Designing an antibody Fv against a PadR-like transcriptional regulator

The chemical problem at this site is how to cover a surface that mixes flexible, positively charged side chains with aromatic rings and exposed backbone. Burying any polar group strips away its water, and a binder has to repay that cost. The target is a PadR-like family transcriptional regulator from Eubacteriales. Nothing here is measured: structures and outcomes alike are computed predictions.

Target sequence: MPSDNSLYSGDMTMLILKLLENKDMYGYEMIETLQINSNNMFQFKAGTLYPLLHTLVNQNYLNCCEKEANGKIRKYYSLTSQGKKLLQDKTSIWKKYVKTMASVLEVEVY

Starting Fv: VH: QVQLVQSGAEVKKPGSSVKVSCKASGGTSTEIYTHWVRQAPGQGLEWIGRIDEDDGDANYNQKFKGRATITADKSTSTAYMELSSLRSEDTAVYYCARQEFEDDDDNIYWGQGTLVTVSS VL: QIQLTQSPSSLSASVGDRVTITCSASSSVDLIYWYQQKPGKAPKAWIYYNSELFSGVPSRFSGSGSGTDYTLTISSLQPEDFATYYCQQINYDTSTFGGGTKVEIK

This is the structural model for those sequences.
Amino acid sequence: MPSDNSLYSGDMTMLILKLLENKDMYGYEMIETLQINSNNMFQFKAGTLYPLLHTLVNQNYLNCCEKEANGKIRKYYSLTSQGKKLLQDKTSIWKKYVKTMASVLEVEVY
Amino acid sequence: QVQLVQSGAEVKKPGSSVKVSCKASGGTSTEIYTHWVRQAPGQGLEWIGRIDEDDGDANYNQKFKGRATITADKSTSTAYMELSSLRSEDTAVYYCARQEFEDDDDNIYWGQGTLVTVSS
Amino acid sequence: QIQLTQSPSSLSASVGDRVTITCSASSSVDLIYWYQQKPGKAPKAWIYYNSELFSGVPSRFSGSGSGTDYTLTISSLQPEDFATYYCQQINYDTSTFGGGTKVEIK
């Protein structure tokens, strides 16, 4: 399965942006939150997530800052203006894709 | 803090195999990649491959495909690298490097190295 | 497979000098790791994700770069910094090291 060029390979970026839409999070918190929110259907591996978070900071879609949580200094991530725009754009494209696929497959998606 | 202890030095004849072990202690991470890297005398570092210790998925430098086998036993926190059809060019120090992902950290720990000498 | 070329292969410098080591990739890479190795010792993790220092690494070390060109810089060389430095890239399921840069006392 070509991970970098499929719709599924792009989902990780959109999911990260969505998790951060209303709350700053550290990396492990994102792993737990996605697992809970997806009813265990999706699970980030830290070995994939942490490098991607750094890449998104380099691309100015995220900011990173250190905050204390539970006696430990953690790297918290937040959306930039560009990150919020990217989320909106990806969500729009995804909605069009889902609507088109549902029509072609003659199925309903709730 | 994580300690990696590798098996002892070995002297091997050409055509034989060697299996080097790497036992980890003190680690608490559940997401672990173990890399194997070698260094011939006076030379640089050469990546052999790695294993994802959770699912056993291993990846290899193409140079070593067919000769190298990387495995792990999570119950004993021990990784293994076996190299077959040894040649004199395989004389090197073999290192394990354990990459742990824990609470937003990407930490890498190195074993002490295992000298493998291939001579006739 | 991505090749990493380190430059220079060796250099001589004095305590207090600013030292810059380069790592050039044959095609674009996102992230580079750096390692310090002293003779007879295992490598030590030094810099990850291009610019992040591993715990215990002195602040005189810094990393930078993007695309194909990456650098490690020592702002004021100290006696304990004389070592060989290696860069490494990880591309999903494979990895390569650069050839190393040996930093020697002048």

Numbering runs sequentially along each chain and follows no antibody scheme. On the target, Y28, A46, G47, Y50, P51, H54 and T55 lie in helices, K72, R74 and K75 in strands, and Y26 and K45 in loops. Each variant is made from the running best and compared with it.

1. The first variant combines heavy-chain D52->E in CDR-H2 with light-chain D30->L in CDR-L1. The heavy-chain aspartate forms a salt bridge with target K45, and the light-chain one grazes target T55. Once both replacements are in, predicted affinity is lower, so the starting design stays. No reliable pose emerges. The longer acid may fit the lysine poorly, or leucine may dislike a polar edge.

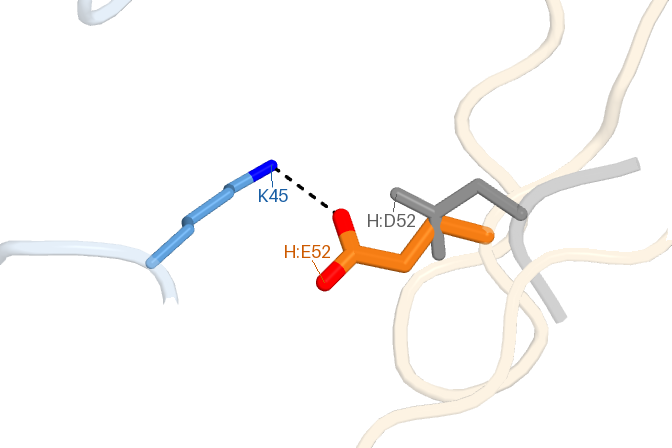
Heavy-chain D52->E beside target K45, with the old side chain gray, the new one orange and the target blue. Only one of the repeated predictions is pictured each time, with dashes for its possible hydrogen bonds; the text follows the consensus of the predictions, so the two can differ.

2. Heavy-chain Q99->R in CDR-H3 and light-chain N91->T in CDR-L3 replace residues with no lasting target contact. In this model, the pair appears to improve binding, and it joins the running best. Neither new residue engages the target steadily, but heavy-chain D103 and D104 now rest against target Y28, and heavy-chain D105 pairs with target K72. An indirect effect on loop shape seems likely.

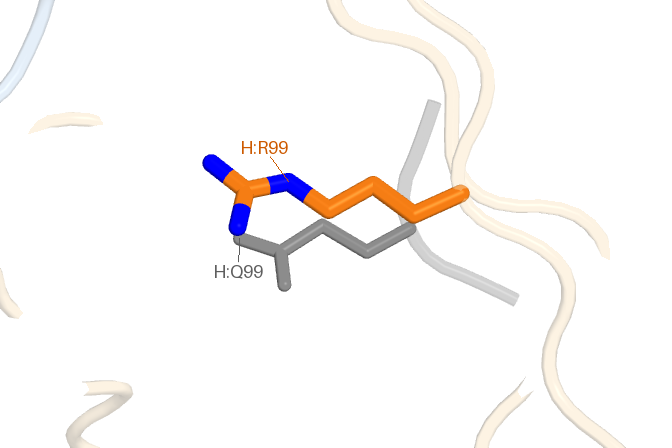
Heavy-chain Q99->R, with no target residue near enough to draw.

3. Heavy-chain D103->W replaces a CDR-H3 acid that bridges to target K72 and R74 and touches Y28. Light-chain Y49->Q removes a CDR-L2 ring lying against target Y50. The predicted effect on binding is detrimental, and neither is kept. Tryptophan still meets target Y28 but forms no salt bridges, while glutamine only brushes target Y50 and H54. Lost charge pairing or lost aromatic packing could be responsible.

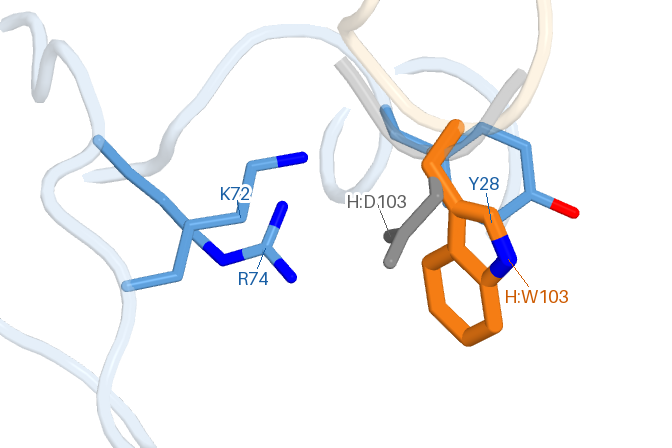
Heavy-chain D103->W with target Y28, K72 and R74.

4. Next come heavy-chain D55->G and D104->S with light-chain Y49->R. Heavy-chain D55, in CDR-H2, skims target K45, while heavy-chain D104 hydrogen-bonds to target Y50 and the Y28 backbone and pairs with R74. The light-chain tyrosine contacts target Y50. Incorporating these replacements is predicted to reduce affinity sharply, so they are dropped. The pose is uncertain. Serine probably cannot sustain the aspartate's network, and arginine adds positive charge near a basic surface.

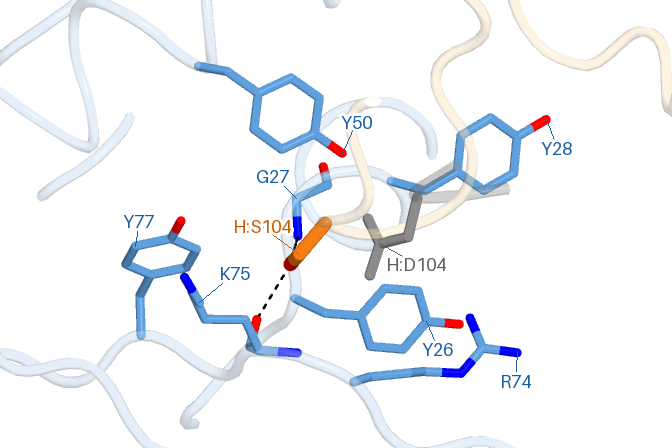
Heavy-chain D104->S amid target residues including Y28, Y50 and R74.

5. This variant carries heavy-chain E31->Y and D103->H with light-chain Y49->V. The CDR-H1 glutamate lies against target K45 and A46 and hydrogen-bonds to the A46 and G47 backbone. The aspartate pairs with target K72 and R74, and the tyrosine meets target Y50. Predicted recognition is far poorer, and the running best stands. With no dependable pose, I can only suspect the loss of well-placed carboxylates, the ring, or both.

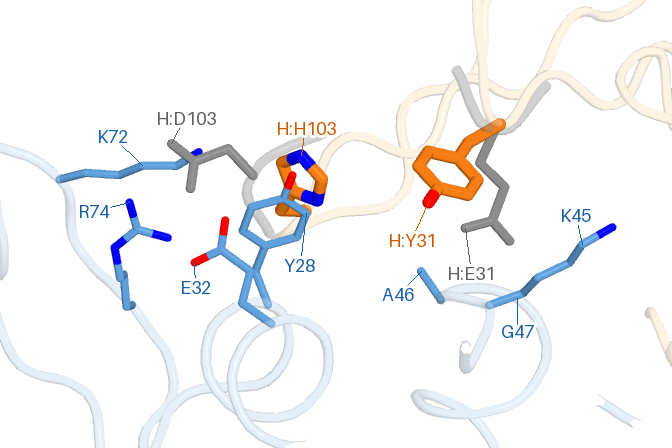
Heavy-chain D103->H and E31->Y, overlaid on the earlier pose, near target K45, A46, G47, K72 and R74.

6. Heavy-chain D103->G and D105->T replace CDR-H3 acids that share target K72, the former also reaching R74. Light-chain Y49->S removes the ring beside target Y50. With these in the sequence, expected affinity is much lower, and none carries forward. The Fv cannot be placed reliably. Plausibly the loop loses its attraction to the basic strand, while glycine adds flexibility and serine leaves a gap.

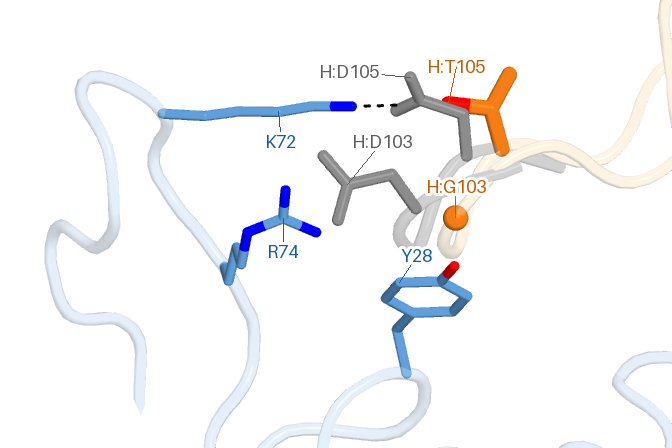
Heavy-chain D103->G and D105->T with target Y28, K72 and R74.

7. Heavy-chain D54->S changes a CDR-H2 residue just within reach of target K45, and heavy-chain D104->L changes the partner of target Y28, Y50 and R74. In this model, the Fv appears far worse at binding, so the pair is discarded. No clear arrangement is predicted. Leucine branches like aspartate but its side chain accepts no hydrogen bonds, suggesting that shape alone is insufficient here.

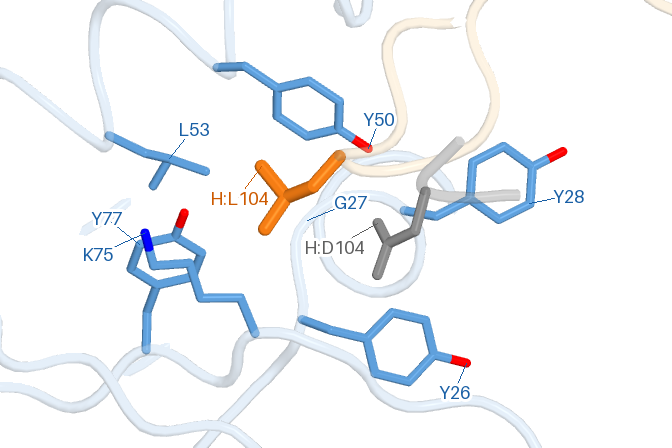
Heavy-chain D104->L, overlaid on the earlier pose, near target Y26, G27, Y28 and Y50.

8. Heavy-chain D104->Y puts a ring where the acid meets target Y28, Y50 and R74. Light-chain L31->I alters a CDR-L1 residue resting on target P51 and H54. The computed effect on binding is strongly detrimental, and the running best is unchanged. New contacts cannot be assigned. Tyrosine may be too bulky for this polar niche, although isoleucine's different branching could contribute.

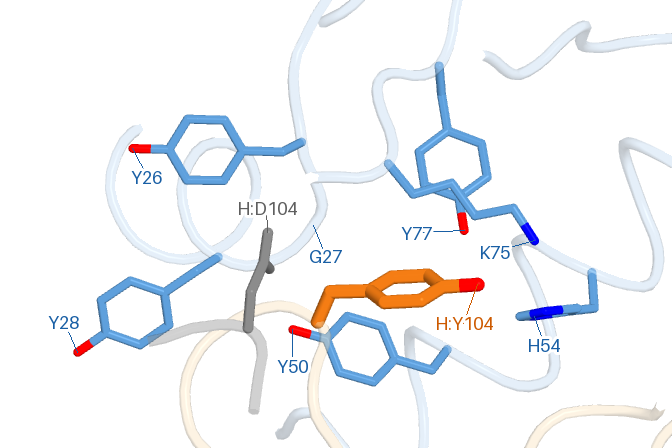
Heavy-chain D104->Y, overlaid on the earlier pose, near target Y26, Y28, Y50 and K75.

9. Heavy-chain D52->L and D104->G remove acids paired with target K45 and R74 respectively, and light-chain Y49->V shortens the neighbor of target Y50. Incorporating the set is expected to reduce affinity greatly, and it is not retained. The model settles on no trustworthy pose, perhaps because separate parts of the interface lose support together.

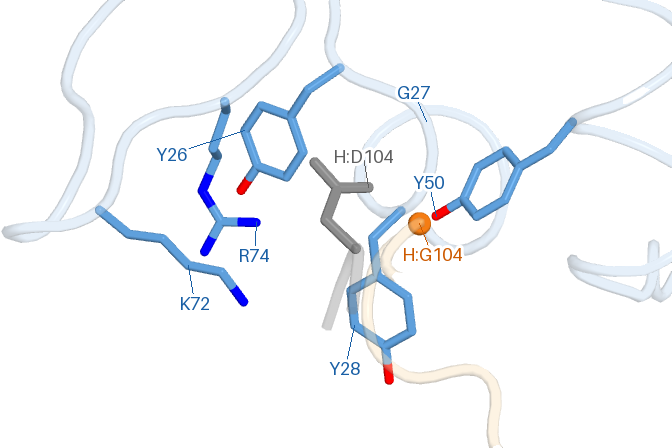
Heavy-chain D104->G, overlaid on the earlier pose, near target Y28, Y50, K72 and R74.

10. Heavy-chain F101->L trims a CDR-H3 ring covering target A46, G47 and Y50, while light-chain L31->D replaces the leucine against target P51 and H54. Predicted recognition is about the same, so the running best stays. The new leucine holds only target A46, and the aspartate touches and hydrogen-bonds to target H54. Heavy-chain D103 trades target K72 for hydrogen bonds to Y28 and Y50. Polar gains may offset the lost packing.

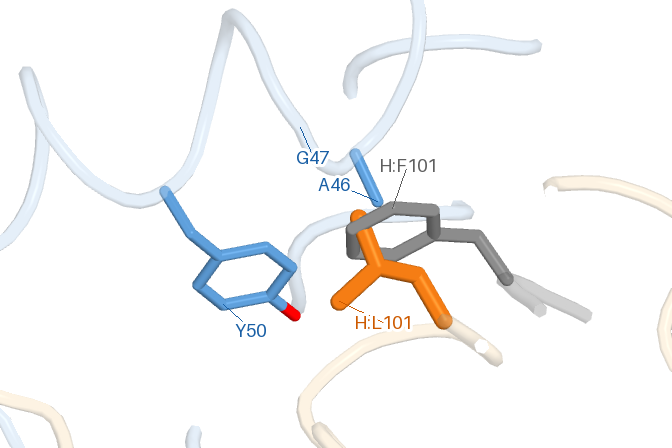
Heavy-chain F101->L with target A46, G47 and Y50.

11. Heavy-chain D54->V, D55->Q and D104->W come together. The first two acids sit at the fringe of target K45, and the third engages target Y28, Y50 and R74. Once these are replaced, predicted affinity is far lower, and the variant is set aside. Its pose is unresolved. Every variant lacking heavy-chain D104 has fared this badly, which implicates that aspartate, though none changes it alone.

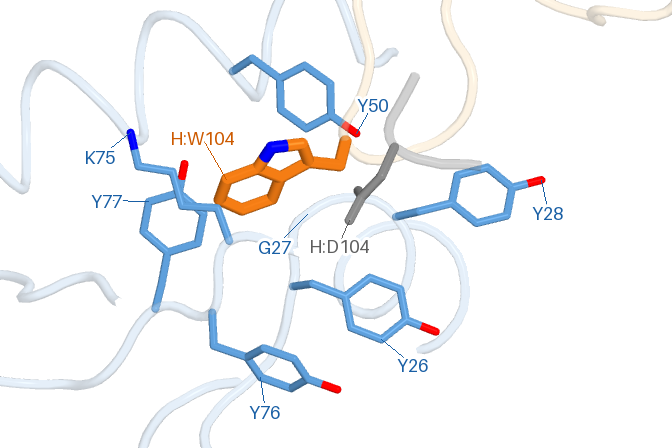
Heavy-chain D104->W, overlaid on the earlier pose, near target Y26, Y28, Y50 and K75.

12. Light-chain E52->I is a single replacement in CDR-L2. The glutamate forms a salt bridge with target K75 but also sits near the acidic target E66. In this model, isoleucine appears to improve binding, giving a new running best. It only grazes target H54 and K75. Heavy-chain D105 takes up target K75, heavy-chain Y33 meets target G47 and light-chain D30 meets target T55, while heavy-chain D103 loses contacts with target Y28, K72 and R74. Relief of charge repulsion may outweigh the losses.

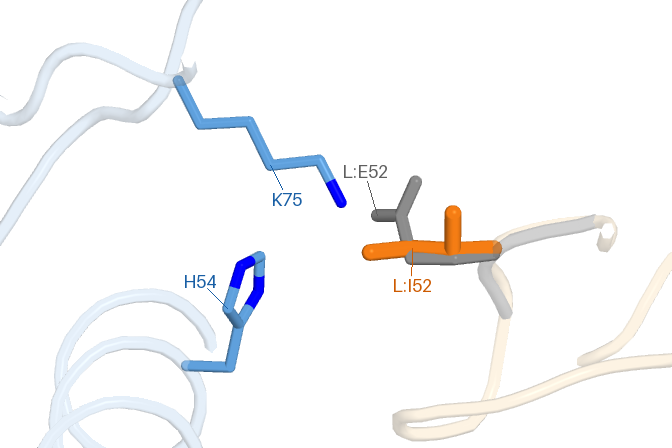
Light-chain E52->I near target H54 and K75, with the old binder overlaid on the new pose.

13. Heavy-chain E102->T replaces a CDR-H3 acid with no stable target partner, and light-chain D30->N neutralizes the residue against target T55. The predicted effect on binding is favorable, and both are kept. Asparagine preserves that contact, and threonine's backbone hydrogen-bonds to target Y50. The heavy-chain D103 backbone now bonds to target Y28 and Y50, as heavy-chain D104 gives up its bonds to target G27, Y28 and R74. Shedding unpaired charge may let the loop seat better.

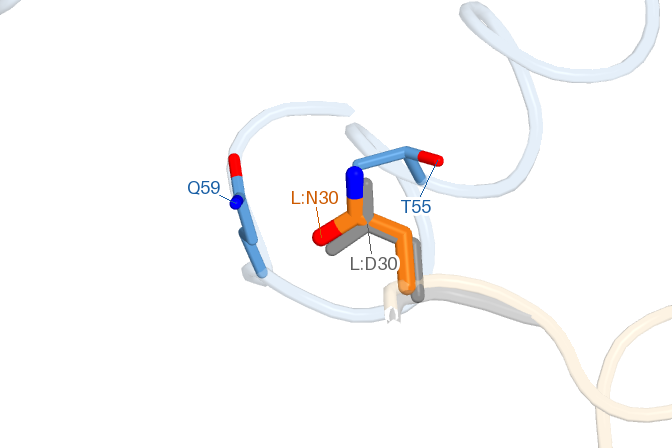
Light-chain D30->N with target T55 and Q59.

14. Light-chain I90->L changes a CDR-L3 residue that makes no persistent contact with the target. Incorporating it is predicted to reduce affinity, so isoleucine stays. Leucine makes none either, and light-chain Y49 gains packing against target Y50. The contacts do not explain this result.

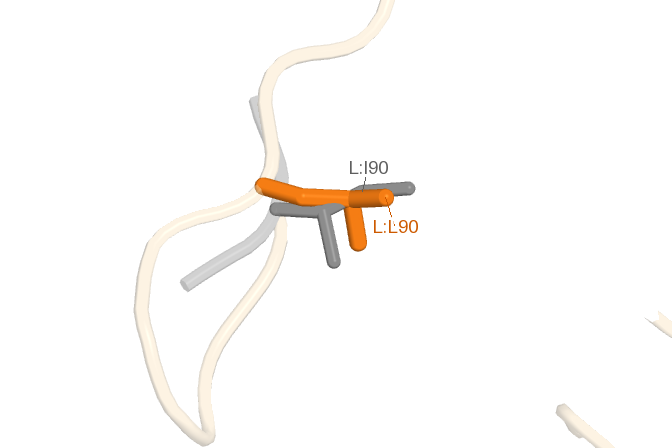
Light-chain I90->L, with no target residue close enough to show.

15. Here the replacements are heavy-chain E31->Q, F101->Y and D105->E. The original glutamate binds the backbone of target A46 and G47, the phenylalanine covers those residues and target Y50, and the aspartate pairs with target K75. Predicted recognition is much poorer, and the running best holds. No pose is credible. These conservative changes may disturb a close fit, particularly as two converge on the same target residues.

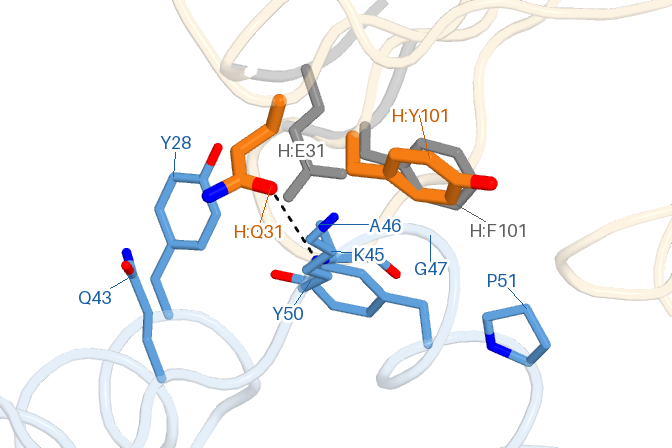
Heavy-chain F101->Y and E31->Q near target K45, A46, G47 and Y50.

16. Heavy-chain T30->I in CDR-H1, heavy-chain N107->E in CDR-H3 and light-chain F54->Y in CDR-L2 all replace residues without steady target partners. Once they are in, predicted affinity is higher, and this becomes the running best. Only the isoleucine gains contacts, settling against target Y28 and A46. Added hydrophobic burial is the likeliest reason, but the other replacements could act indirectly.

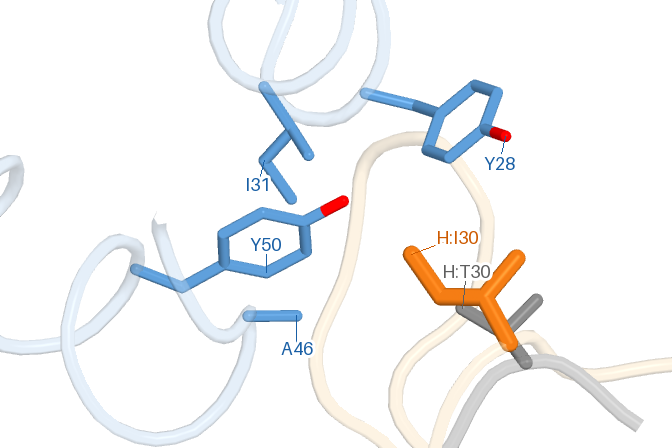
Heavy-chain T30->I with target Y28, I31, A46 and Y50.

17. Heavy-chain I30->L and R99->G accompany light-chain Y49->M. The isoleucine touches target Y28 and A46, the arginine just reaches target P51, and the tyrosine lies against target P51 and H54. In this model, the set appears to leave binding far worse, and it is rejected. The bound geometry is uncertain. Altered packing or a looser CDR-H3 could account for the drop.

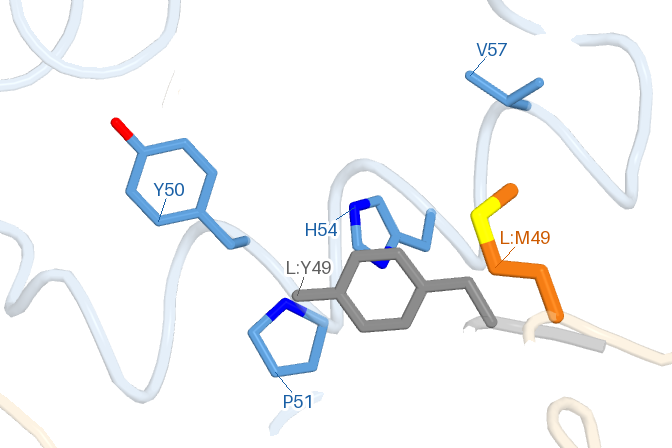
Light-chain Y49->M with target Y50, P51, H54 and V57.

The best design overall is variant 16, which has a confidently modelled interface and is predicted to bind far better than the start. It carries heavy-chain T30->I, Q99->R, E102->T and N107->E, with light-chain D30->N, E52->I, F54->Y and N91->T.

Final Fv: VH: QVQLVQSGAEVKKPGSSVKVSCKASGGTSIEIYTHWVRQAPGQGLEWIGRIDEDDGDANYNQKFKGRATITADKSTSTAYMELSSLRSEDTAVYYCARREFTDDDDEIYWGQGTLVTVSS VL: QIQLTQSPSSLSASVGDRVTITCSASSSVNLIYWYQQKPGKAPKAWIYYNSILYSGVPSRFSGSGSGTDYTLTISSLQPEDFATYYCQQITYDTSTFGGGTKVEIK

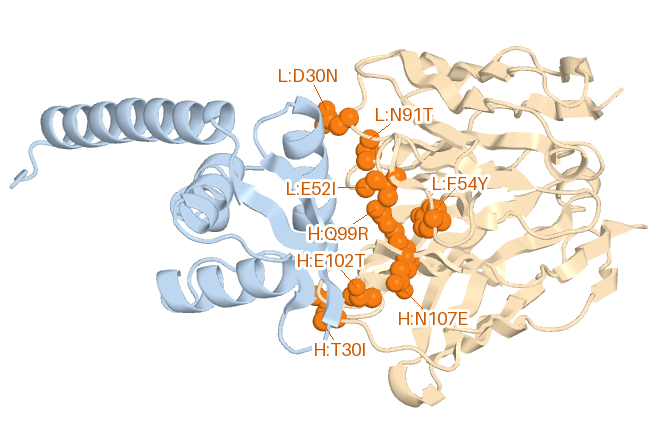
The final complex, with the target pale blue, the binder pale orange and side chains that differ from the start as orange spheres.

For this target, the predictions favor short acids at heavy-chain 103 to 105, facing the basic strand. In the final model, heavy-chain D103 pairs with target K72 and R74, heavy-chain D104 lies against target Y26 and R74 and bonds to the K75 backbone, and heavy-chain D105 touches target K75. Their partners shift between designs, so think of them as a cluster. Elsewhere, heavy-chain D52 and D55 pair with target K45, and heavy-chain E31 hydrogen-bonds to the backbone of target A46 and G47.

Over the helices, the predictions favor hydrophobic and aromatic cover: heavy-chain I30, Y33 and F101 across target Y28, A46, G47 and Y50, and light-chain L31 and Y49 around target P51 and H54. There is some latitude, since heavy-chain F101->L and light-chain L31->D are tolerated together. Neutral residues are favored at light-chain 52, near target E66, and jointly at heavy-chain 102 and light-chain 30, so a basic site does not reward every acid.

The predictions argue against replacing heavy-chain D104 above all, and also heavy-chain E31, D52 or D103 or light-chain Y49, although that evidence comes entirely from combined replacements. They also caution against assuming that a similar side chain is safe, even at a position such as light-chain I90 that has no steady contact with the target.